Antibody mutations against a bacterial PepSY domain-containing protein

Target sequence: MRTRAEVEELIQRLFQEIGYDAAELVQIKPKDGTWENALSYEITQKDGKRAKIYRRDLDDANEQGMKDALRGFK

Starting antibody Fv, with heavy chain (HC) and light chain (LC) each numbered sequentially: VH: EVQLVESGAEVKKPGSSVKVSCKASGGTSGGYNTTWVRQAPGQGLEWVGGFIPVLDKANYAQKFQGRVTITADESTSTAYMELTSLTSEDTAVYYCARGHVDSPGRFYPWGQGTLVTVSS VL: DIQLTQSPSSLSASVGDRVTITCQASQDVQDFLNWYQQKPGKAPNLLIYDARILPTGVPSRFRGSGSGTDFTFTISSLQPEDIATYYCQQSRDPIMTFGQGTRLEIK

Folding the sequences together gives this model.
Amino acid sequence: MRTRAEVEELIQRLFQEIGYDAAELVQIKPKDGTWENALSYEITQKDGKRAKIYRRDLDDANEQGMKDALRGFK
Amino acid sequence: EVQLVESGAEVKKPGSSVKVSCKASGGTSGGYNTTWVRQAPGQGLEWVGGFIPVLDKANYAQKFQGRVTITADESTSTAYMELTSLTSEDTAVYYCARGHVDSPGRFYPWGQGTLVTVSS
Amino acid sequence: DIQLTQSPSSLSASVGDRVTITCQASQDVQDFLNWYQQKPGKAPNLLIYDARILPTGVPSRFRGSGSGTDFTFTISSLQPEDIATYYCQQSRDPIMTFGQGTRLEIK
């Protein structure tokens, strides 16, 4: 079970690993439920573009799933 | 339950400006998350612009960029949309709607609409 | 901008019919797609958000499905009060857009 801090750190680290600028993230929040229980997280970029990141992709460090969700970011 | 009440209908001449207000009932802090959508007679809905709270700024559809300004007065719970350089193509009902705090692109509730008629 | 194309542009159906409206996005919007109902002379009203979620108070005959670029809105059993124009709207891009609308009439 991950805390808010652990989820935020994981998302930011995976962002950098797939070549995205983590400084462009202005918000991360669970889509439904709590930080510990959500099946997905919504992220918002500085320009306001949004993406949904699935917990399963975070848990498996699924780089391609992350890239697919972030299509059009940057 | 929040309700949005817009200012009354306006008749404007080409080249002038209009400023429509949208007041939230109950005095809650809602003016900064207001969006604006217009509908020309017999036509569909067209997003004009809205405030994006997480970015603390307004964002506008490209066709209105440079002609529209969206502002809010938090002390009166009132949002405003000002559109300049009016033409007859700007004749429409202008709706305000609230962007949801958890999902800012989800619009409810809506105001009753303000008819702006631009004619010479 | 992300263009949304609805089909059909208009339709007529009988009370009790199953009605289906589609919305196609020009770019992947994941599930950041909402549906609105607008009755004649009234402001739009939110029926479905995030592709499939019904706000409290919306009748269960309304359903949404899809993700990515292809979305479907369904009324399982059409009622007389469902005379309206229906719009899809995407909010993944900060420049938000609406579909052109689908006018629903009842025979």

Every structure and binding outcome here comes from prediction, and nothing has been measured.

1. Problem: What does aspartate in place of HC Ser103, in CDR-H3, do to the starting design? Solution: It is predicted to be strongly beneficial. Serine only grazes target Lys29 and Arg50, whereas aspartate forms a salt bridge with Arg50. As this is the sole mutation, pairing that positive charge is the likely source of the gain. The variant becomes the best design so far.

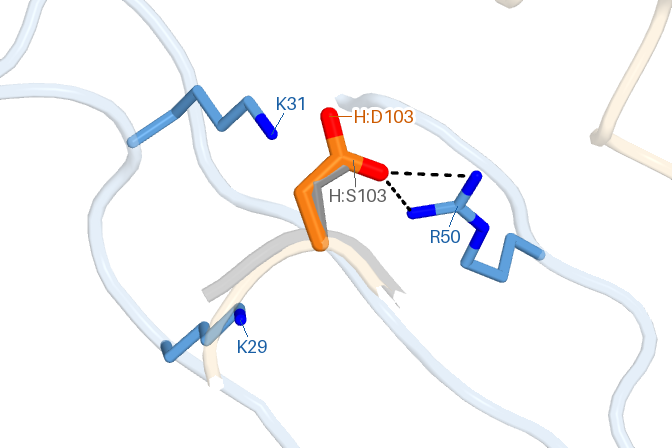
Aspartate in place of HC Ser103 near target Lys29, Lys31 and Arg50, with the old side chain gray, the new one orange and target residues blue. Each close-up shows one of several predicted models, with close polar atoms joined by dashes; a bond that most other predictions lack is treated as absent in the text.

2. Problem: How does a variant fare with phenylalanine in place of HC Val54 and isoleucine in place of HC Ala58, both in CDR-H2, plus asparagine in place of LC Pro94 in CDR-L3? Solution: It ranks lower and is set aside. Phe54 extends valine's contact with target Gln27 to Val26 and Thr44. Asn94 keeps proline's contacts with target Gly48 and Lys49 and hydrogen-bonds to the Asp47 backbone. Neither residue at HC 58 engages the target consistently. These added contacts do not explain the decline.

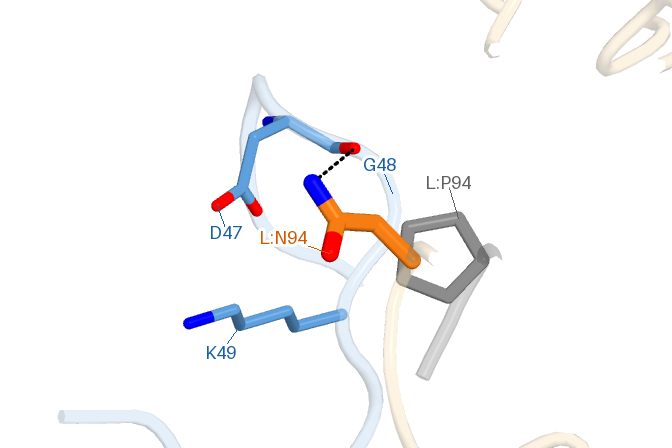
Asparagine in place of LC Pro94, with target Asp47, Gly48 and Lys49.

3. Problem: What follows from alanine in place of HC Gly105 in CDR-H3, with aspartate in place of LC Gln30 and histidine in place of LC Phe32 in CDR-L1? Solution: The set is predicted to be strongly deleterious and is dropped. The complex cannot be modelled reliably, so only the old contacts offer clues. In the best design so far, Phe32 lies against target Glu42, Arg50, Ala51 and Lys52, Gln30 hydrogen-bonds to the Lys52 backbone, and Gly105 skims Arg50. A smaller, more polar ring and a shorter side chain at LC 30 may fit this strand poorly, but no mutation can be singled out.

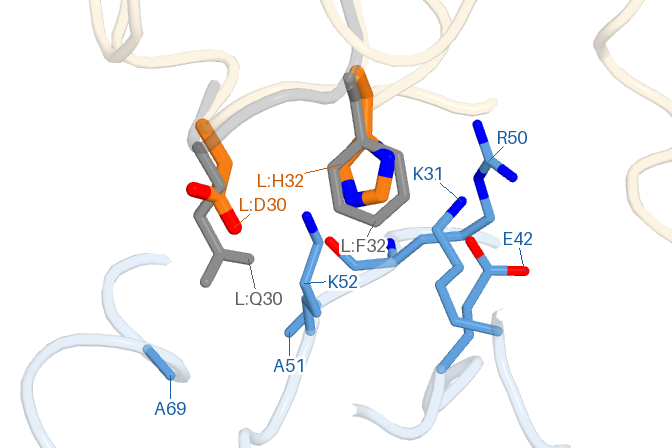
Histidine in place of LC Phe32 and aspartate in place of LC Gln30, near target Glu42, Arg50, Ala51 and Lys52.

4. Problem: Where does a variant rank with isoleucine in place of HC Leu55 in CDR-H2, tyrosine in place of HC Arg106 in CDR-H3 and proline in place of LC Asp31 in CDR-L1? Solution: It ranks far lower and is not kept. Ile55 retains leucine's contact with target Gly48 but loses Lys46. Tyr106 removes a positive charge near target Lys31 without making a lasting contact. Pro31 still touches target Lys52 but gives up aspartate's salt bridge to it and hydrogen bond to Tyr54. LC Gln30 also lets go of the target, suggesting that proline distorts CDR-L1.

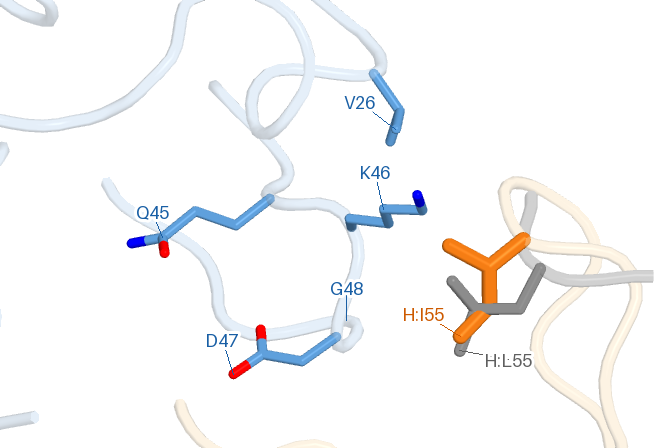
Isoleucine in place of HC Leu55, near target Val26, Lys46 and Gly48.

5. Problem: What is the effect of tyrosine in place of HC Pro104 in CDR-H3, glutamine in place of LC Pro55 in CDR-L2 and asparagine in place of LC Pro94? Solution: Together they are predicted to be beneficial, and all are carried forward. Where proline hardly reaches target Arg50, Tyr104 rests against it and hydrogen-bonds to the Gly48 backbone. Asn94 again bonds to the target Asp47 backbone, while LC 55 stays clear of the target. LC Arg92 gains contact with target Phe73, and LC Asp93 loses its salt bridge to Lys49. Tyrosine, with a flat ring and a hydroxyl, is a plausible contributor, though it is not tested alone.

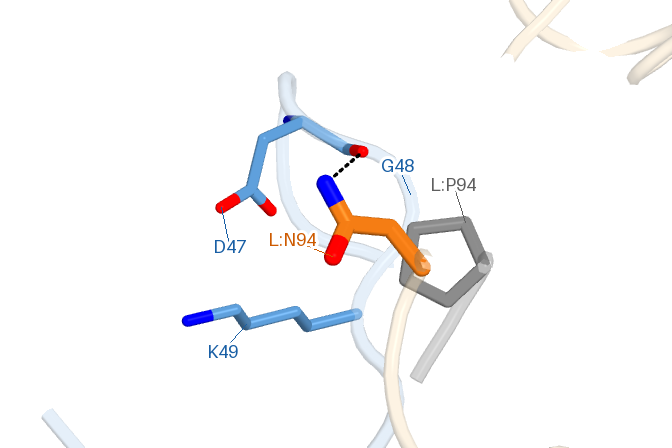
Asparagine in place of LC Pro94, beside target Asp47, Gly48 and Lys49.

6. Problem: What happens with valine in place of HC Asp102 and glutamate in place of HC Tyr104, both in CDR-H3, plus aspartate in place of LC Phe32? Solution: The variant ranks far lower and is discarded. The antibody docks differently. The backbone hydrogen bond from HC 102 to target Lys29 disappears, and valine only brushes Asp32 and Leu39. Glu104 leaves target Gly48 and Arg50 for Arg56, and LC Asp32 trades the ring's broad contact for a salt bridge with target Lys52. Negative charge seems a poor substitute for aromatic surface, even beside basic residues.

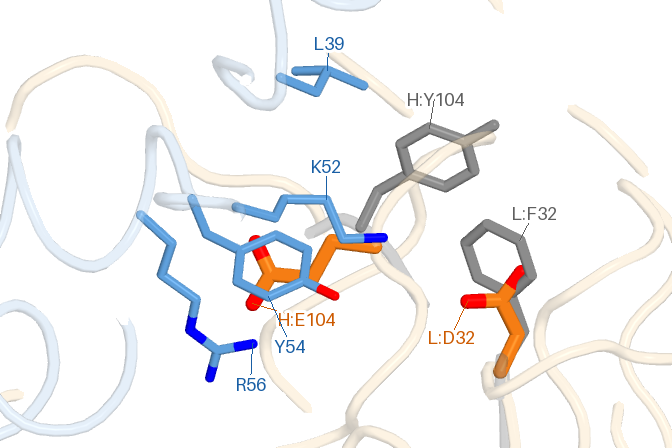
Aspartate in place of LC Phe32 and glutamate in place of HC Tyr104, with the old binder laid onto the new pose near target Leu39, Lys52, Tyr54 and Arg56.

7. Problem: How does the design respond to alanine in place of HC Tyr104, alanine in place of LC Asp31 and, in CDR-L3, glycine in place of LC Arg92? Solution: A strongly deleterious effect is predicted, and none is kept. No dependable binding arrangement emerges. The mutations remove the ring on target Arg50, the salt bridge to Lys52 and an arginine that hydrogen-bonds to the Arg50 and Ala69 backbones and touches Phe73. Glycine could retain the main-chain bond to Arg50, but its flexibility may loosen the loop. The individual costs cannot be separated.

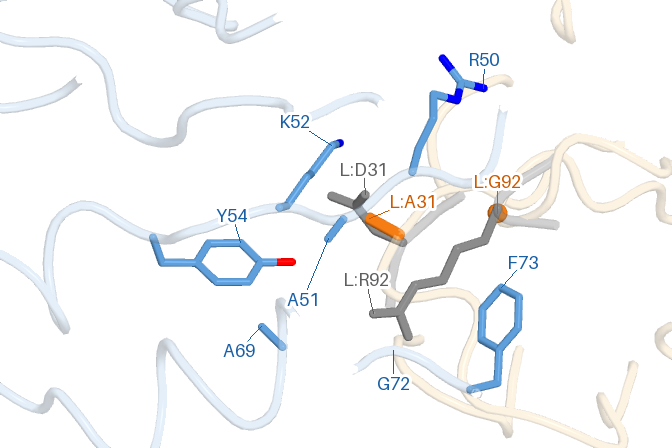
Glycine in place of LC Arg92 and alanine in place of LC Asp31, laid onto the earlier design's pose near target Arg50, Lys52, Ala69 and Phe73.

8. Problem: What comes of asparagine in place of LC Asp31, glutamine in place of LC Arg92 and proline in place of LC Asn94? Solution: This variant ranks lower and is left behind. Asn31 exchanges the salt bridge to target Lys52 for a hydrogen bond. Gln92 preserves the bonds to the target Arg50 backbone but falls short of Ala69 and Phe73 in the helix. Pro94, lacking a hydrogen-bond donor, loses target Asp47. LC Asp93 regains its salt bridge to target Lys49, which apparently does not offset these losses.

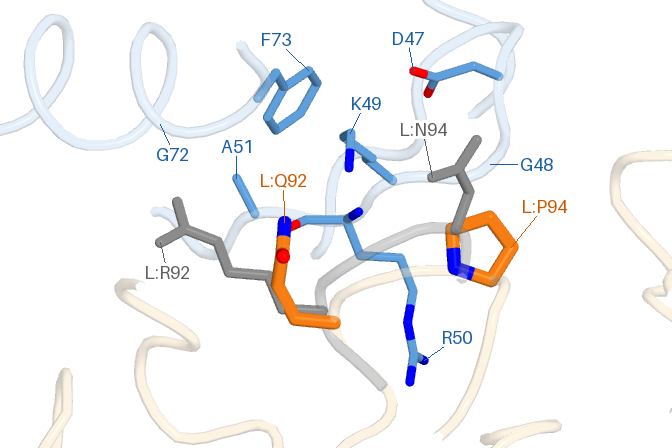
Glutamine in place of LC Arg92 and proline in place of LC Asn94, near target Asp47, Lys49, Arg50 and Phe73.

9. Problem: What do asparagine in place of LC Asp28 in CDR-L1, tyrosine in place of LC Asp31 and leucine in place of LC Arg92 do together? Solution: They are predicted to be strongly deleterious and are rejected. The modelled placement is too uncertain to show new contacts. Asp28 has only a glancing contact with target Phe73 to lose. However, tyrosine cannot form a salt bridge with target Lys52, and leucine's side chain cannot hydrogen-bond as arginine's does, so lost polar contacts may be responsible.

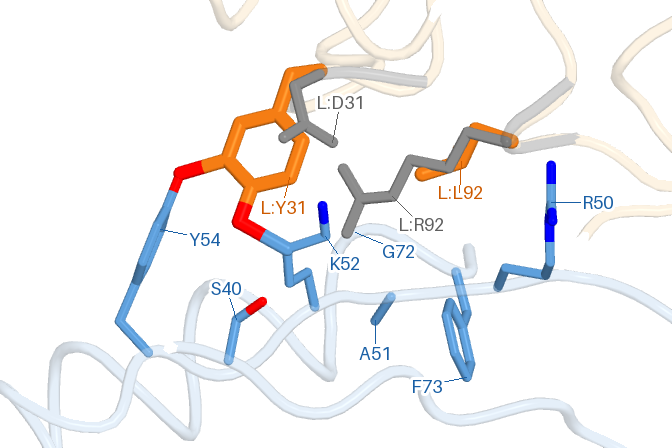
Leucine in place of LC Arg92 and tyrosine in place of LC Asp31, near target Arg50, Lys52, Tyr54 and Phe73.

10. Problem: What is the result of glutamate in place of HC Val101 in CDR-H3? Solution: It is predicted to be neutral, and valine stays. Neither side chain makes lasting contact with the target, so the added charge presumably has no partner.

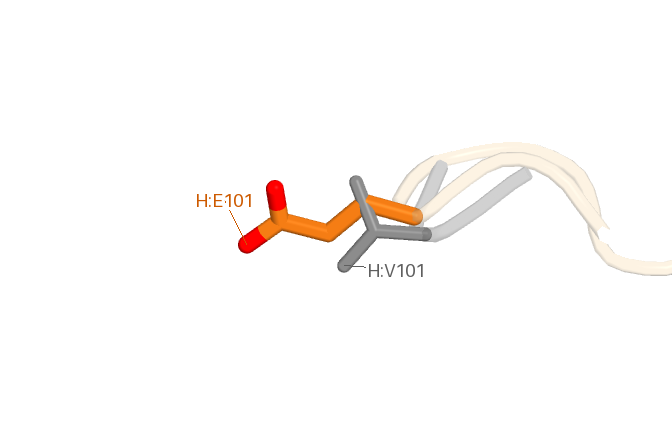
Glutamate in place of HC Val101, with no target residue close enough to draw.

11. Problem: How does a variant fare with alanine in place of HC Pro53 and phenylalanine in place of HC Val54, both in CDR-H2, plus lysine in place of LC Ile53 in CDR-L2? Solution: It ranks higher and becomes the best design so far. Lys53 forms a salt bridge with target Asp32, where isoleucine has no regular contact. Phe54 adds target Thr44 to valine's contact with Gln27, and HC 53 remains off the interface. Elsewhere, HC Lys57 meets target Asp47, HC Tyr104 reaches Thr44, and HC Arg106 no longer crowds Lys31, though HC Leu55 loses Lys46 and LC Asp31 slips off Lys52. The new salt bridge may help, but the credit cannot be divided. Phe54 and LC Asn94 also appear in variant 2, so its decline may reflect HC Ile58 or the different surrounding residues.

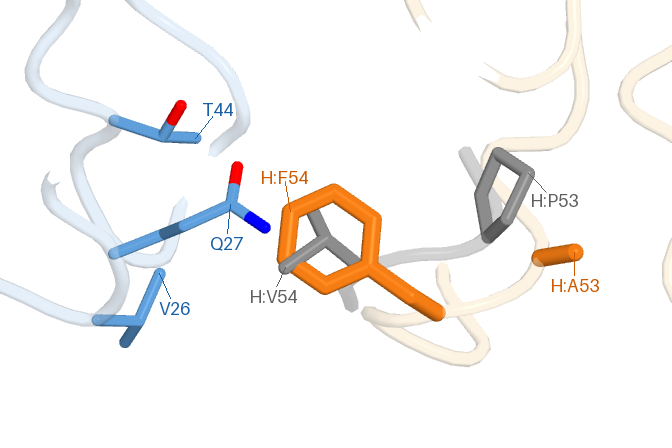
Phenylalanine in place of HC Val54 and alanine in place of HC Pro53, near target Val26, Gln27 and Thr44.

12. Problem: What follows from glycine in place of HC Asp102, phenylalanine in place of HC Tyr104 and leucine in place of LC Phe32? Solution: The variant ranks far lower and is dropped. It yields no trustworthy complex. Phe104 lacks the hydroxyl that probably bonds to the target Gly48 backbone, and Leu32 lacks the flat ring covering target Glu42 and Arg50 through Lys52. Gly102 may loosen the backbone that binds target Lys29. Any of these could contribute.

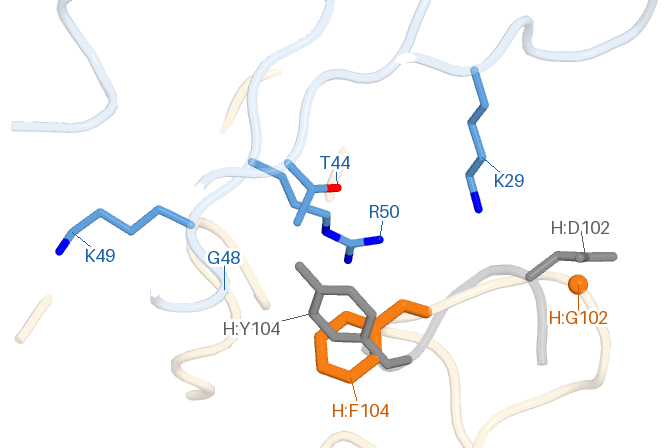
Phenylalanine in place of HC Tyr104 and glycine in place of HC Asp102, laid onto the earlier design's pose near target Lys29, Thr44, Gly48 and Arg50.

13. Problem: What is the effect of isoleucine in place of HC Phe54, arginine in place of HC Tyr104 and asparagine in place of LC Asp31? Solution: The combination is predicted to be strongly deleterious and is not retained. Its docking is unresolved. Arg104 would put positive charge beside target Arg50, where tyrosine fits, making repulsion a reasonable suspect. Phe54's contacts with target Gln27 and Thr44, and Asp31's hydrogen bond to Tyr54, may also suffer.

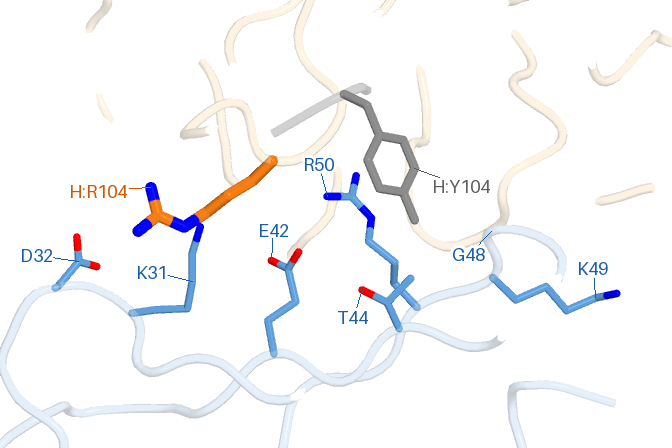
Arginine in place of HC Tyr104, laid onto the earlier design's pose near target Thr44, Gly48 and Arg50.

14. Problem: Where does tyrosine in place of HC Gly105 rank? Solution: It ranks lower, so glycine remains. Glycine skims target Arg50, and the much larger ring manages only faint contact with Gly48 and Arg50. LC Asp31 recovers its salt bridge to target Lys52, so the contacts do not account for the drop. The loop may favor glycine's small size or flexibility, which would also fit the alanine in variant 3.

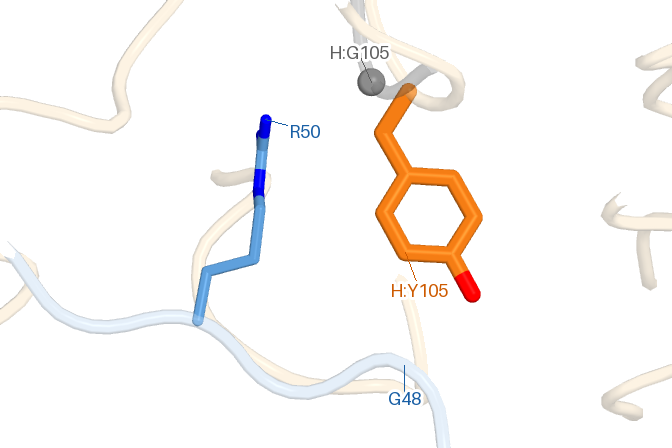
Tyrosine in place of HC Gly105, near target Gly48 and Arg50.

15. Problem: What does methionine in place of HC Phe54 do? Solution: The ranking is about the same, and phenylalanine is kept. Methionine holds on to target Gln27 but loses Thr44, while LC Arg92 picks up Phe73. An aromatic ring appears unnecessary at HC 54.

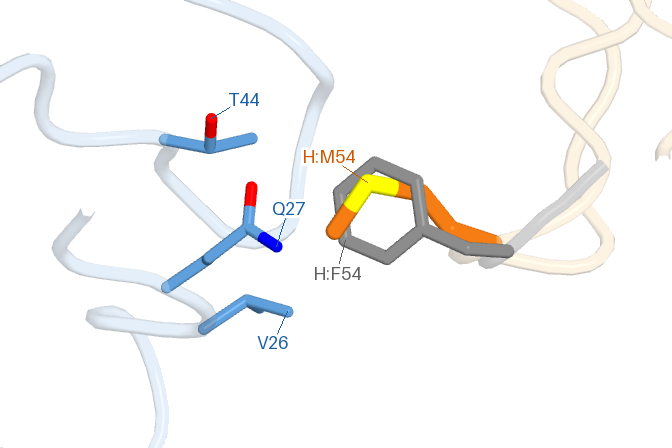
Methionine in place of HC Phe54, near target Val26, Gln27 and Thr44.

16. Problem: What happens with arginine in place of HC Lys57 in CDR-H2? Solution: The prediction is neutral, and lysine stays. Both lie against target Asp47, and arginine adds a hydrogen bond to its backbone. LC Ile2 and Arg92 also gain contact with target Phe73. These additions bring no clear benefit, and either long, basic side chain seems acceptable.

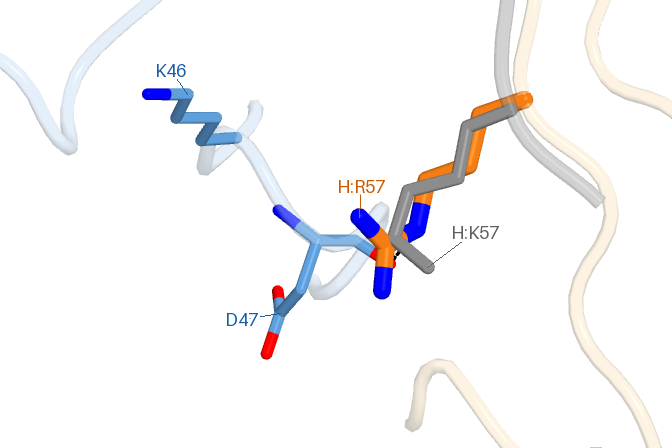
Arginine in place of HC Lys57, near target Lys46 and Asp47.

The best design overall is variant 11, which ranks far higher than the start and has a confidently predicted interface. Its mutations give HC Ala53, Phe54, Asp103 and Tyr104, and LC Lys53, Gln55 and Asn94.

Final sequence: VH: EVQLVESGAEVKKPGSSVKVSCKASGGTSGGYNTTWVRQAPGQGLEWVGGFIAFLDKANYAQKFQGRVTITADESTSTAYMELTSLTSEDTAVYYCARGHVDDYGRFYPWGQGTLVTVSS VL: DIQLTQSPSSLSASVGDRVTITCQASQDVQDFLNWYQQKPGKAPNLLIYDARKLQTGVPSRFRGSGSGTDFTFTISSLQPEDIATYYCQQSRDNIMTFGQGTRLEIK

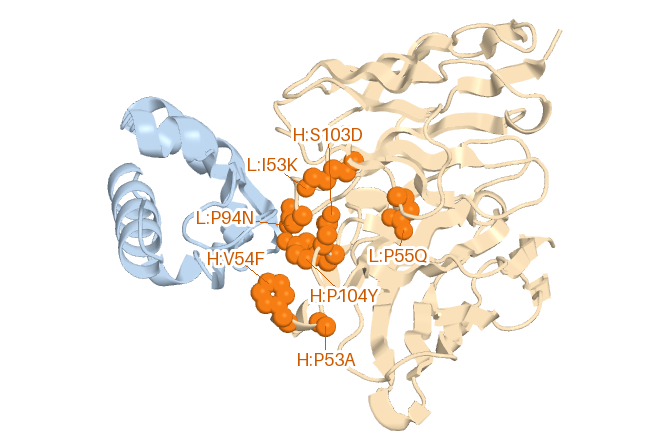
The whole final complex, with the target pale blue, the binder pale orange and side chains that differ from the start as orange spheres.

The predictions favor a binder built around target Arg50 and its strand. The clearest preference is aspartate at HC 103, which forms a salt bridge with that arginine. Around it, the favored design has tyrosine at HC 104, phenylalanine at LC 32, and hydrogen bonds from LC Ser91 and Arg92, with the long side chain of Arg92 also reaching the target helix. At the edges, it has asparagine at LC 94 by target Asp47 through Lys49, lysine at LC 53 opposite target Asp32, and aspartate at LC 31 near target Lys52 and Tyr54. HC 54 accepts phenylalanine or methionine against target Gln27, and HC 57 accepts lysine or arginine against target Asp47.

The predictions disfavor tyrosine at HC 105, where glycine is the safer choice. Every variant that replaces HC Asp102, HC Tyr104, LC Asp31, LC Phe32 or LC Arg92 also ranks lower. Those mutations always come in groups, so the residues are best preserved together, although their individual importance remains uncertain.